The target is the UPF0235 protein EPO00_11490 from Chloroflexota, or possibly one domain of it. Its site spans strands, helical segments and loops, and mixes charged, small polar and hydrophobic side chains.

Target sequence: MSRPDDRARIPVRVTPRAGRDGIDGVVDGHLRVRVAVAPIDGAANAAVERLIGEALGIPPSSVATIRGARSRSKVIVIIGISPATITARWPGLVV

The binder is a nanobody that starts as: EVQLVESGGGVVQPGGSLRLSCAASGFTFGIRRMYWYRQAAGIERELIASILEDGSTYYVDSVKGRFTISRDNSENTMYLQMNSLRAEDTGLYYCASLIIYLDEYGSVDLYWGQGTLVTVSS

A model of the two together, with the target as the first chain:
């Protein structure tokens, strides 16, 4: 069953109140992302979206939090990127 | 039914201005992430501007400083003000909206309008 090639949906686990923002790679099928802020407000979602956009070389506005906006466990959609590209970039990520 | 209808395209000389509109219906407009894309002949659609749920905006470098995205939630309408137009801005301009369904699987769709043609020529 093929998915639309113009977007990918990924699970993200956020580590809040870290010293620096960053992406730590894949653990247990989730992309682990560190943010300096609490995970429960718009600033955390914006930081996660920016970090993923930077890592992929795409506009941050093409990265959207679609579930878990107030949670450490988030679902993120990435517009303009195929699931295959995500799997190649982050092996082991559930896509 | 979700509908997006673009208007405001036309023929304009280089250096001119146009204001595009995107009238939306069939969903709650005011909190949706909205986009403008353009497609020149022989090229894939490219994102050029975005307006996010909180009102923040993004522009690709080629239009930054010349184009302004905005929206009016009371009219369910998004706009693209295009100034200092150049020949390379010629193309079909689409609006798009990301729609997130409240189902148990978190379904997501990207909806498109039919486009409005902008031609910049002498």
């Amino acid at each position: 069953m093929s998915r639309p090639d113009d977007r990918a949906r990924i699970p993200v686990r956020v580590t809040p109140r870290a010293g620096r923002d960053g992406i730590d790679g894949v653990v247990d099928g989730h992309l682990r992302v560190r943010v300096a802020v609490a995970p429960i407000d718009g600033a955390a979602n914006a930081a996660v979206e920016r970090l993923i956009g930077e890592a992929l070389g795409i506009p941050p506005s093409s990265v959207a939090t679609i579930r878990g906006a107030r949670s450490r466990s988030k679902v993120i959609v990435i517009i303009g990127i195929s699931p295959a590209t995500i799997t190649a970039r982050w092996p082991g990520l559930v896509v | 039914e979700v509908q997006l209808v673009e208007s405001g395209g036309g023929v304009v000389q280089p250096g001119g201005s146009l204001r595009l509109s995107c009238a939306a219906s069939g969903f709650t407009f005011g909190i949706r992430r909205m986009y403008w894309y353009r497609q020149a002949a022989g090229i894939e659609r490219e994102l050029i501007a975005s307006i996010l749920e909180d009102g923040s905006t993004y522009y690709v470098d080629s239009v930054k400083g010349r184009f302004t995205i905005s929206r009016d939630n009371s009219e369910n309408t998004m706009y693209l003000q295009m100034n200092s137009l150049r020949a390379e801005d010629t193309g079909l301009y689409y609006c798009a909206s990301l729609i997130i369904y409240l189902d148990e699987y978190g379904s997501v769709d990207l909806y498109w309008g039919q486009g409005t043609l902008v031609t910049v020529s002498s």

Every complex described here is a computed model, and every outcome is a prediction rather than a measurement. Residues are numbered sequentially along each chain, not by an antibody scheme.

What does Tyr58Ala/Leu110Val do to the starting design? The binder's Tyr58, in CDR2, rests against the target's Pro60 and Ser61, while Leu110, in CDR3, grazes the target's Arg7 and Ile79. Predicted affinity is far lower, and no reliable binding pose emerges. Both edits remove bulk that may help the fit, but their effects cannot be separated.

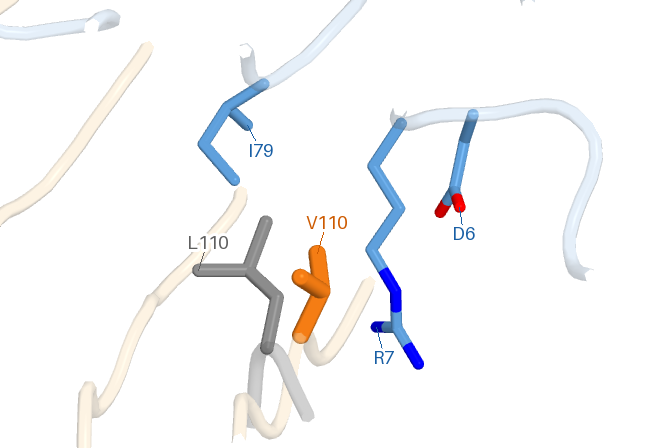
Leu110Val is shown near the target's Asp6, Arg7 and Ile79, with the old side chain gray, the new one orange and target residues blue. Dashes in these pictures mark polar contacts in a single prediction; some don't hold up in repeat predictions, and the text doesn't count them.

How does Arg33Tyr fare in CDR1? The arginine forms a salt bridge with the target's Glu49, hydrogen-bonds to the backbone of Ser61 and Val63, and touches Ala64. The variant has much lower predicted affinity and cannot be placed with confidence. Tyrosine lacks the positive charge and probably cannot reproduce this network.

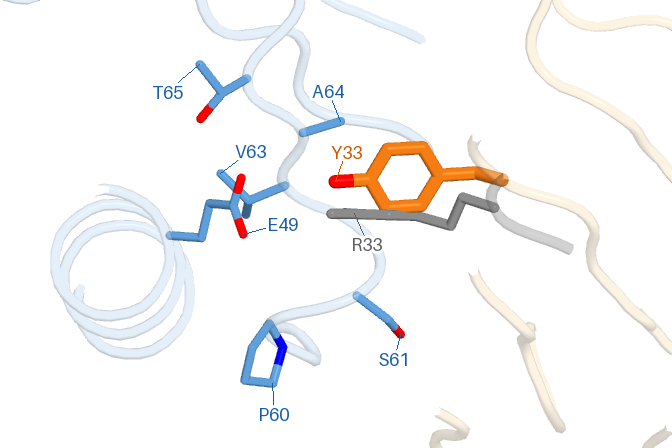
Arg33Tyr is shown with the target's Glu49, Ser61, Val63 and Ala64.

What follows from Tyr35Asn/Glu104Asp? Tyr35, in CDR1, hydrogen-bonds to the target's Ser61 backbone and lies against Ser61 and Ile79, while Glu104, in CDR3, just brushes the target's Arg67. Predicted affinity ends up far lower, with the pose uncertain. Asparagine may be too short to replace the ring, although either edit could be responsible.

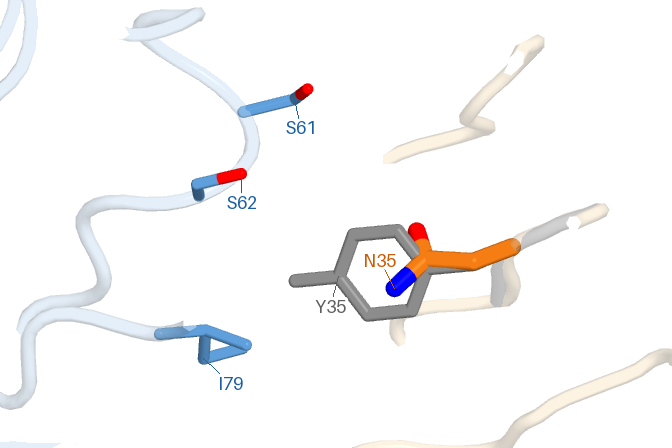
Tyr35Asn is overlaid on the earlier pose beside the target's Ser61, Ser62 and Ile79.

What happens with Leu110Asp? The leucine makes only glancing contact with the target's Arg7 and Ile79. The result is a much lower predicted affinity and no dependable pose. Despite the nearby arginine, a charge may be costly beside hydrophobic Ile79, or may disturb CDR3.

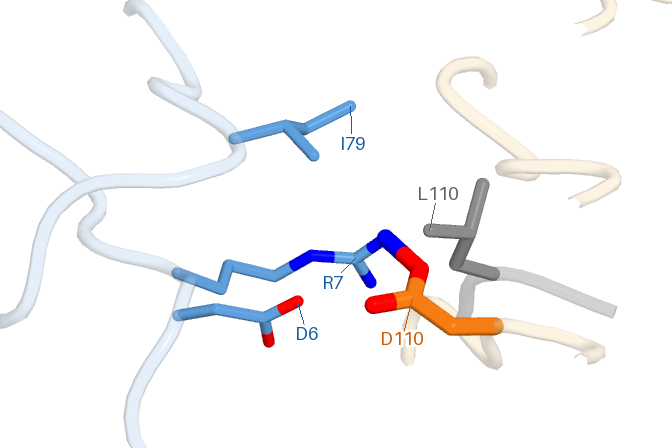
Leu110Asp appears with the target's Asp6, Arg7 and Ile79.

How does the binder respond to Leu52Trp? This CDR2 leucine sits against the target's Ser61. With tryptophan, predicted affinity is far lower and the binding orientation is unresolved. The large indole may fit poorly where several binder side chains converge.

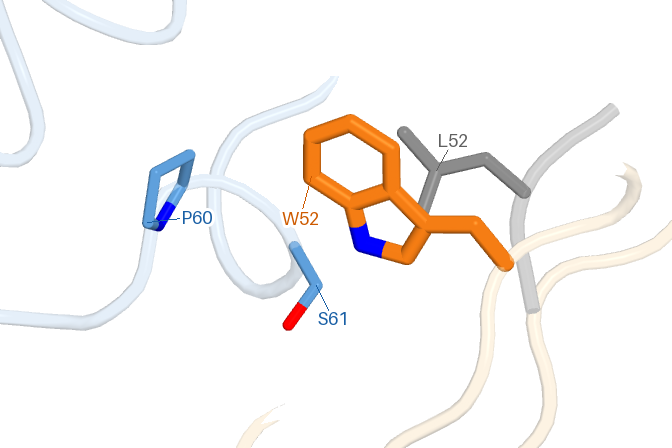
Leu52Trp is drawn beside the target's Pro60 and Ser61.

What does Tyr105Glu change in CDR3? The tyrosine uses its backbone to hydrogen-bond to the target's Arg9. Predicted affinity is higher, and the edit is carried forward in the best design so far. Glu105 keeps that bond, while neighboring Gly106 loses its own to Arg9. The binder's Val108 and Trp112 gain contact with the target's Val77 and Pro4, respectively. A negative charge plausibly suits this arginine-rich surface, though Glu105 forms no salt bridge.

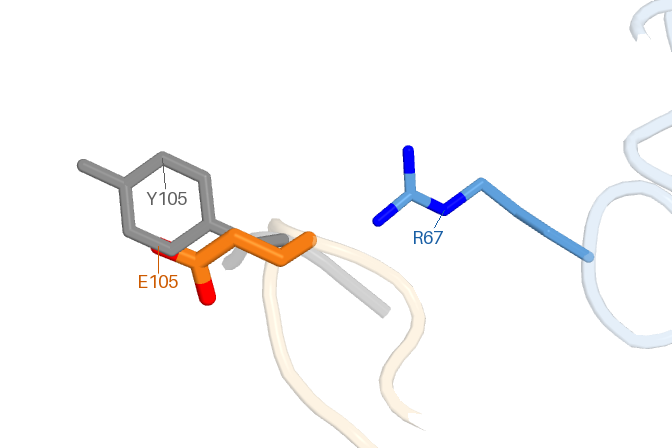
Tyr105Glu is shown near the target's Arg67.

What comes of Leu52Lys in this new background? The leucine still touches the target's Ser61. Compared with the best design so far, predicted affinity is much lower, and no convincing complex appears. Lysine may pay a price for partly burying its charge.

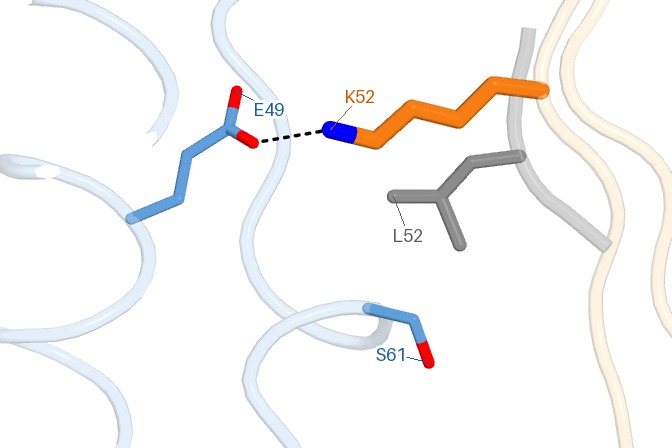
Leu52Lys appears with the target's Glu49 and Ser61.

How does Tyr35Lys turn out? The tyrosine bonds to the target's Ser61 backbone and contacts both Ser61 and Ile79. This trial gives far lower predicted affinity and no trustworthy pose. Lysine can donate hydrogen bonds but, like asparagine, lacks the ring that probably fills this space.

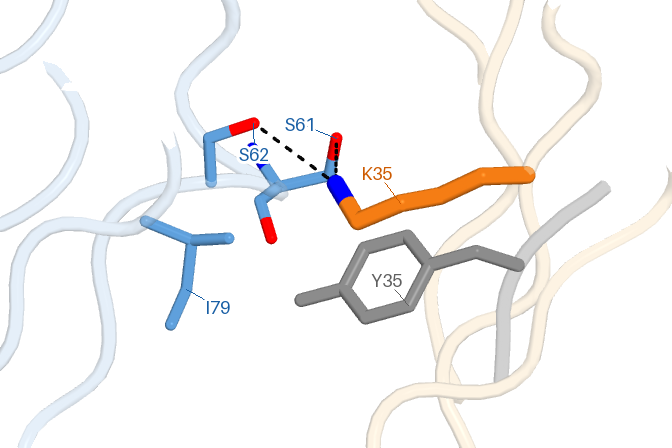
Tyr35Lys is drawn with the target's Ser61, Ser62 and Ile79.

What is the effect of Glu104Gln? In the best design so far, the backbone of Glu104 hydrogen-bonds to the target's Arg67. Predicted affinity is about the same, and the edit is not kept. Glutamine makes the same backbone bond, suggesting that charge matters little at this position.

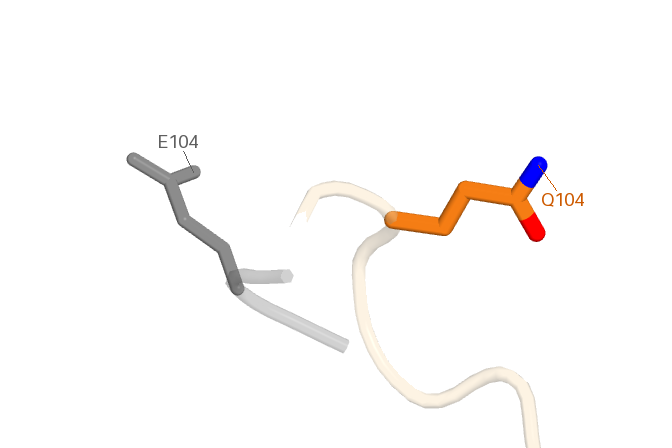
Glu104Gln is shown with the old binder overlaid on the new pose and no target residue near enough to draw.

Where does Val108Ala lead? This CDR3 valine leans on the target's Ile66 and Val77. Alanine gives higher predicted affinity and joins Glu105 in the best design so far. It keeps only the Ile66 contact, while the binder's Gly106 recovers its backbone bond to the target's Arg9. A smaller side chain may let the loop settle more comfortably against the strands.

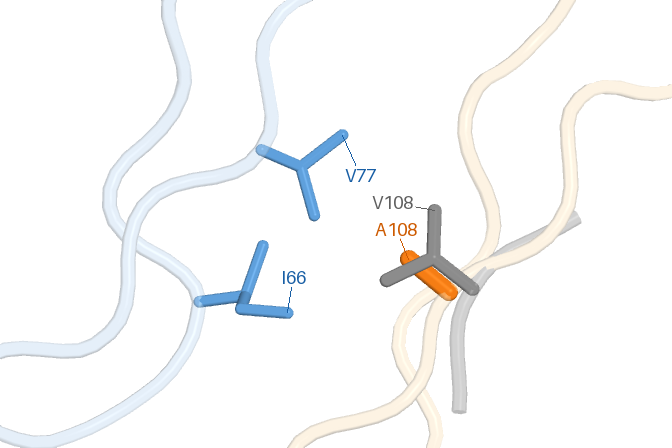
Val108Ala appears beside the target's Ile66 and Val77.

What does Leu52Tyr bring? Once again, the leucine's partner is the target's Ser61. Predicted affinity comes out far lower, with no well-defined pose. As with tryptophan, an aromatic ring may be hard to accommodate in this background.

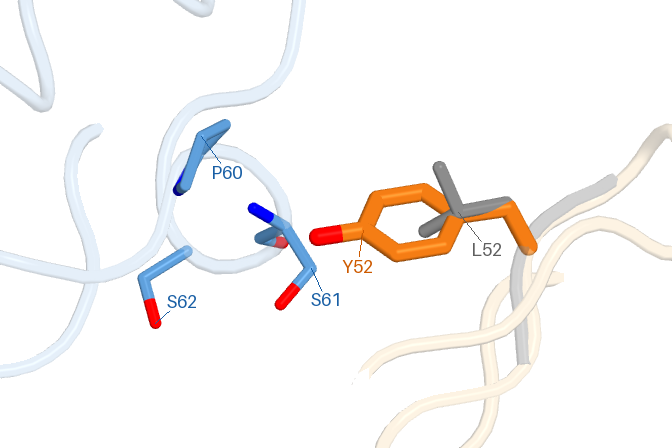
Leu52Tyr is overlaid on the earlier pose near the target's Pro60, Ser61 and Ser62.

What happens with Met34Glu/Leu52Tyr? Met34, in CDR1, has no lasting contact with the target, and Leu52 touches the target's Ser61. Predicted affinity is higher, so both edits are carried forward. Tyr52 lies against Ser61 and hydrogen-bonds to its backbone. The binder's framework Glu44 gains a salt bridge with the target's Arg3, and Tyr58 regains its initial contact with the target's Pro60 and Ser61. Comparison with the previous trial shows that Glu34 makes the difference when Tyr52 is present, yet it has no steady target contact to explain why. Position 34 usually faces the nanobody core, so it may shift the neighboring loops.

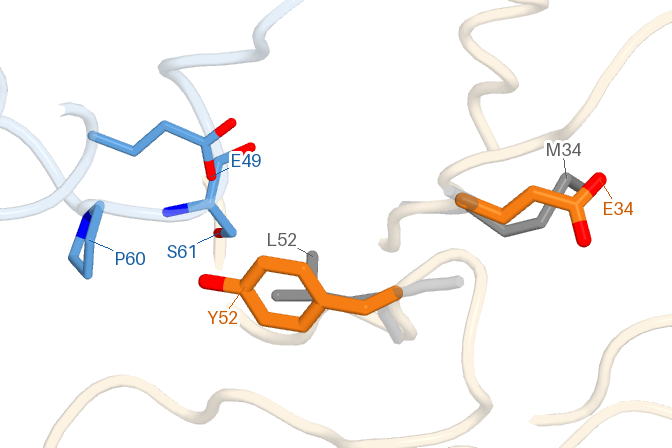
Met34Glu/Leu52Tyr is shown with the target's Glu49, Pro60 and Ser61.

How does Arg33Ser/Tyr52Asn compare? Arg33 still engages the target's Glu49, Ser61, Val63 and Ala64, and Tyr52 bonds to the Ser61 backbone. The pair leaves predicted affinity much lower and the pose undetermined. Both replacements are probably too short to reach the old partners, though neither is isolated here.

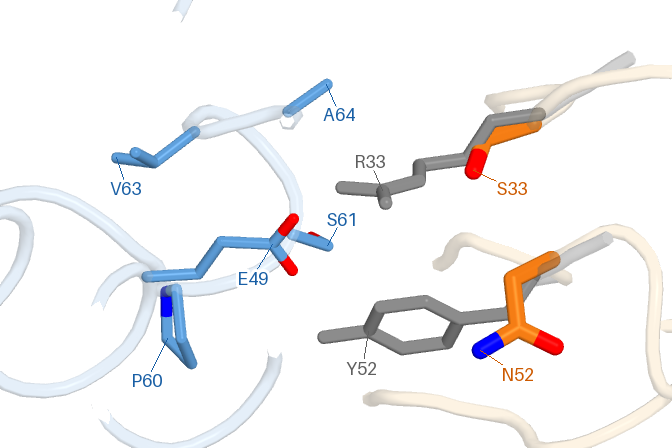
Arg33Ser/Tyr52Asn is overlaid on the earlier pose with the target's Glu49, Ser61, Val63 and Ala64.

What does Arg33Thr do on its own? The arginine pairs with the target's Glu49, bonds to the Ser61 and Val63 backbone, and meets Ala64. Far lower predicted affinity follows, without a reliable pose. Since neither a small polar residue nor a large aromatic one substitutes, arginine's charge and reach seem to matter.

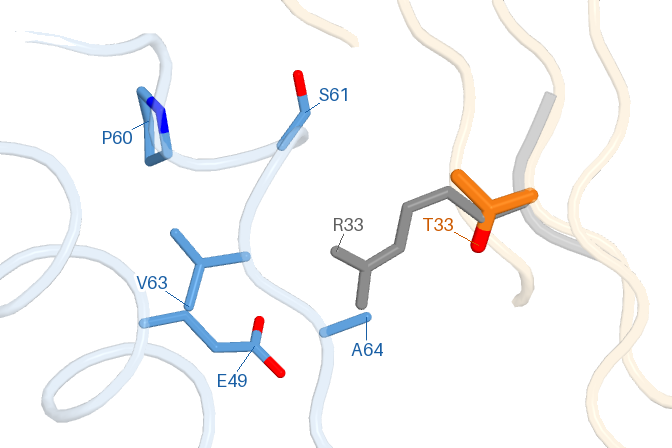
Arg33Thr is overlaid on the earlier pose near the target's Glu49, Ser61, Val63 and Ala64.

How does Tyr52Phe fare? The tyrosine rests on the target's Ser61 and bonds to its backbone, and phenylalanine lacks only the hydroxyl. Predicted affinity is much lower, and the binder's placement becomes uncertain. A ring here appears worthwhile only when it can also make the hydrogen bond.

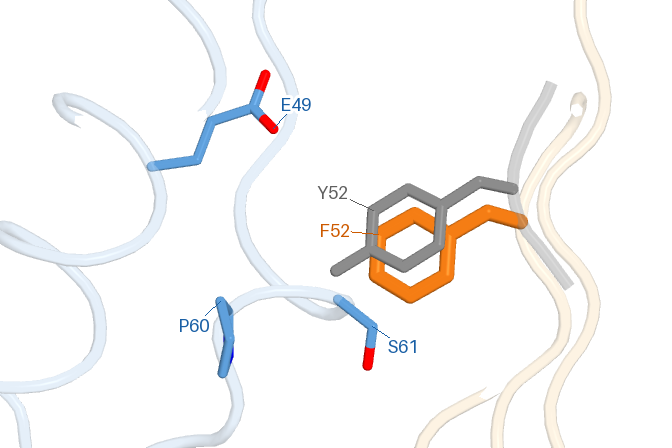
Tyr52Phe is drawn beside the target's Glu49, Pro60 and Ser61.

What results from Gly106Glu? This CDR3 glycine bonds through its backbone to the target's Arg9. Predicted affinity is essentially unchanged, so glycine stays. Glutamate keeps the bond and adds packing against the target's Arg9, Arg67 and Val75. The binder's Ala108 gains a backbone bond to the target's Arg7, while Leu98 loses touch with the target's Val77. The gains and costs may simply cancel.

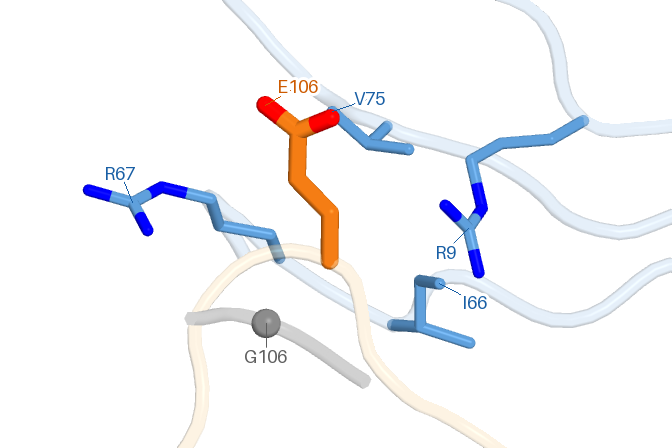
Gly106Glu appears with the target's Arg9, Ile66, Arg67 and Val75.

The best design overall carries Met34Glu/Leu52Tyr/Tyr105Glu/Val108Ala. Its predicted affinity is far higher than that of the starting design, and its interface is modeled with moderate confidence.

Final sequence: EVQLVESGGGVVQPGGSLRLSCAASGFTFGIRREYWYRQAAGIERELIASIYEDGSTYYVDSVKGRFTISRDNSENTMYLQMNSLRAEDTGLYYCASLIIYLDEEGSADLYWGQGTLVTVSS

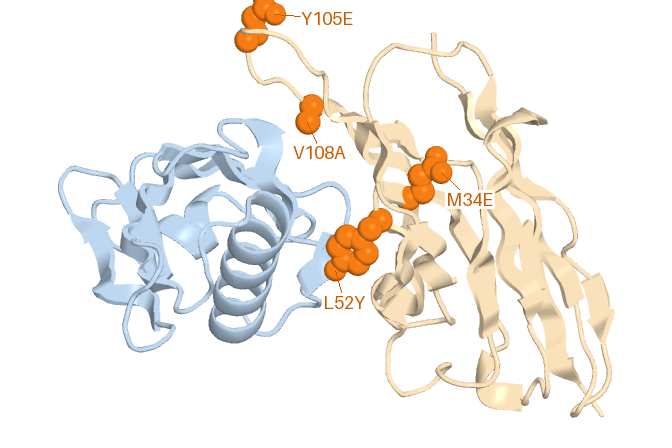
The whole final complex shows the target in pale blue and the binder in pale orange, with side chains that differ from the start as orange spheres.

The predictions favor a binder that surrounds the target's Ser61 and satisfies the nearby backbone. That calls for arginine at binder position 33, which also pairs with the target's Glu49, and tyrosine at 35. Tyrosine at 52 is favored only alongside Glu34, and otherwise leucine does best among the residues tried. The binder's Ser50 and Tyr58 complete this cluster, although neither is tested alone.

In CDR3, the models favor hydrophobic side chains at 98, 100 and 110 over the target's Ile66, Val77 and Ile79, a small alanine at 108, and glutamate at 105 near the target's arginines. Positions 104 and 106 bond through their backbones and tolerate the replacements tried. The changes predicted to be worth avoiding are replacing Arg33 or Tyr35, putting tryptophan, lysine or phenylalanine at 52, and placing aspartate at 110.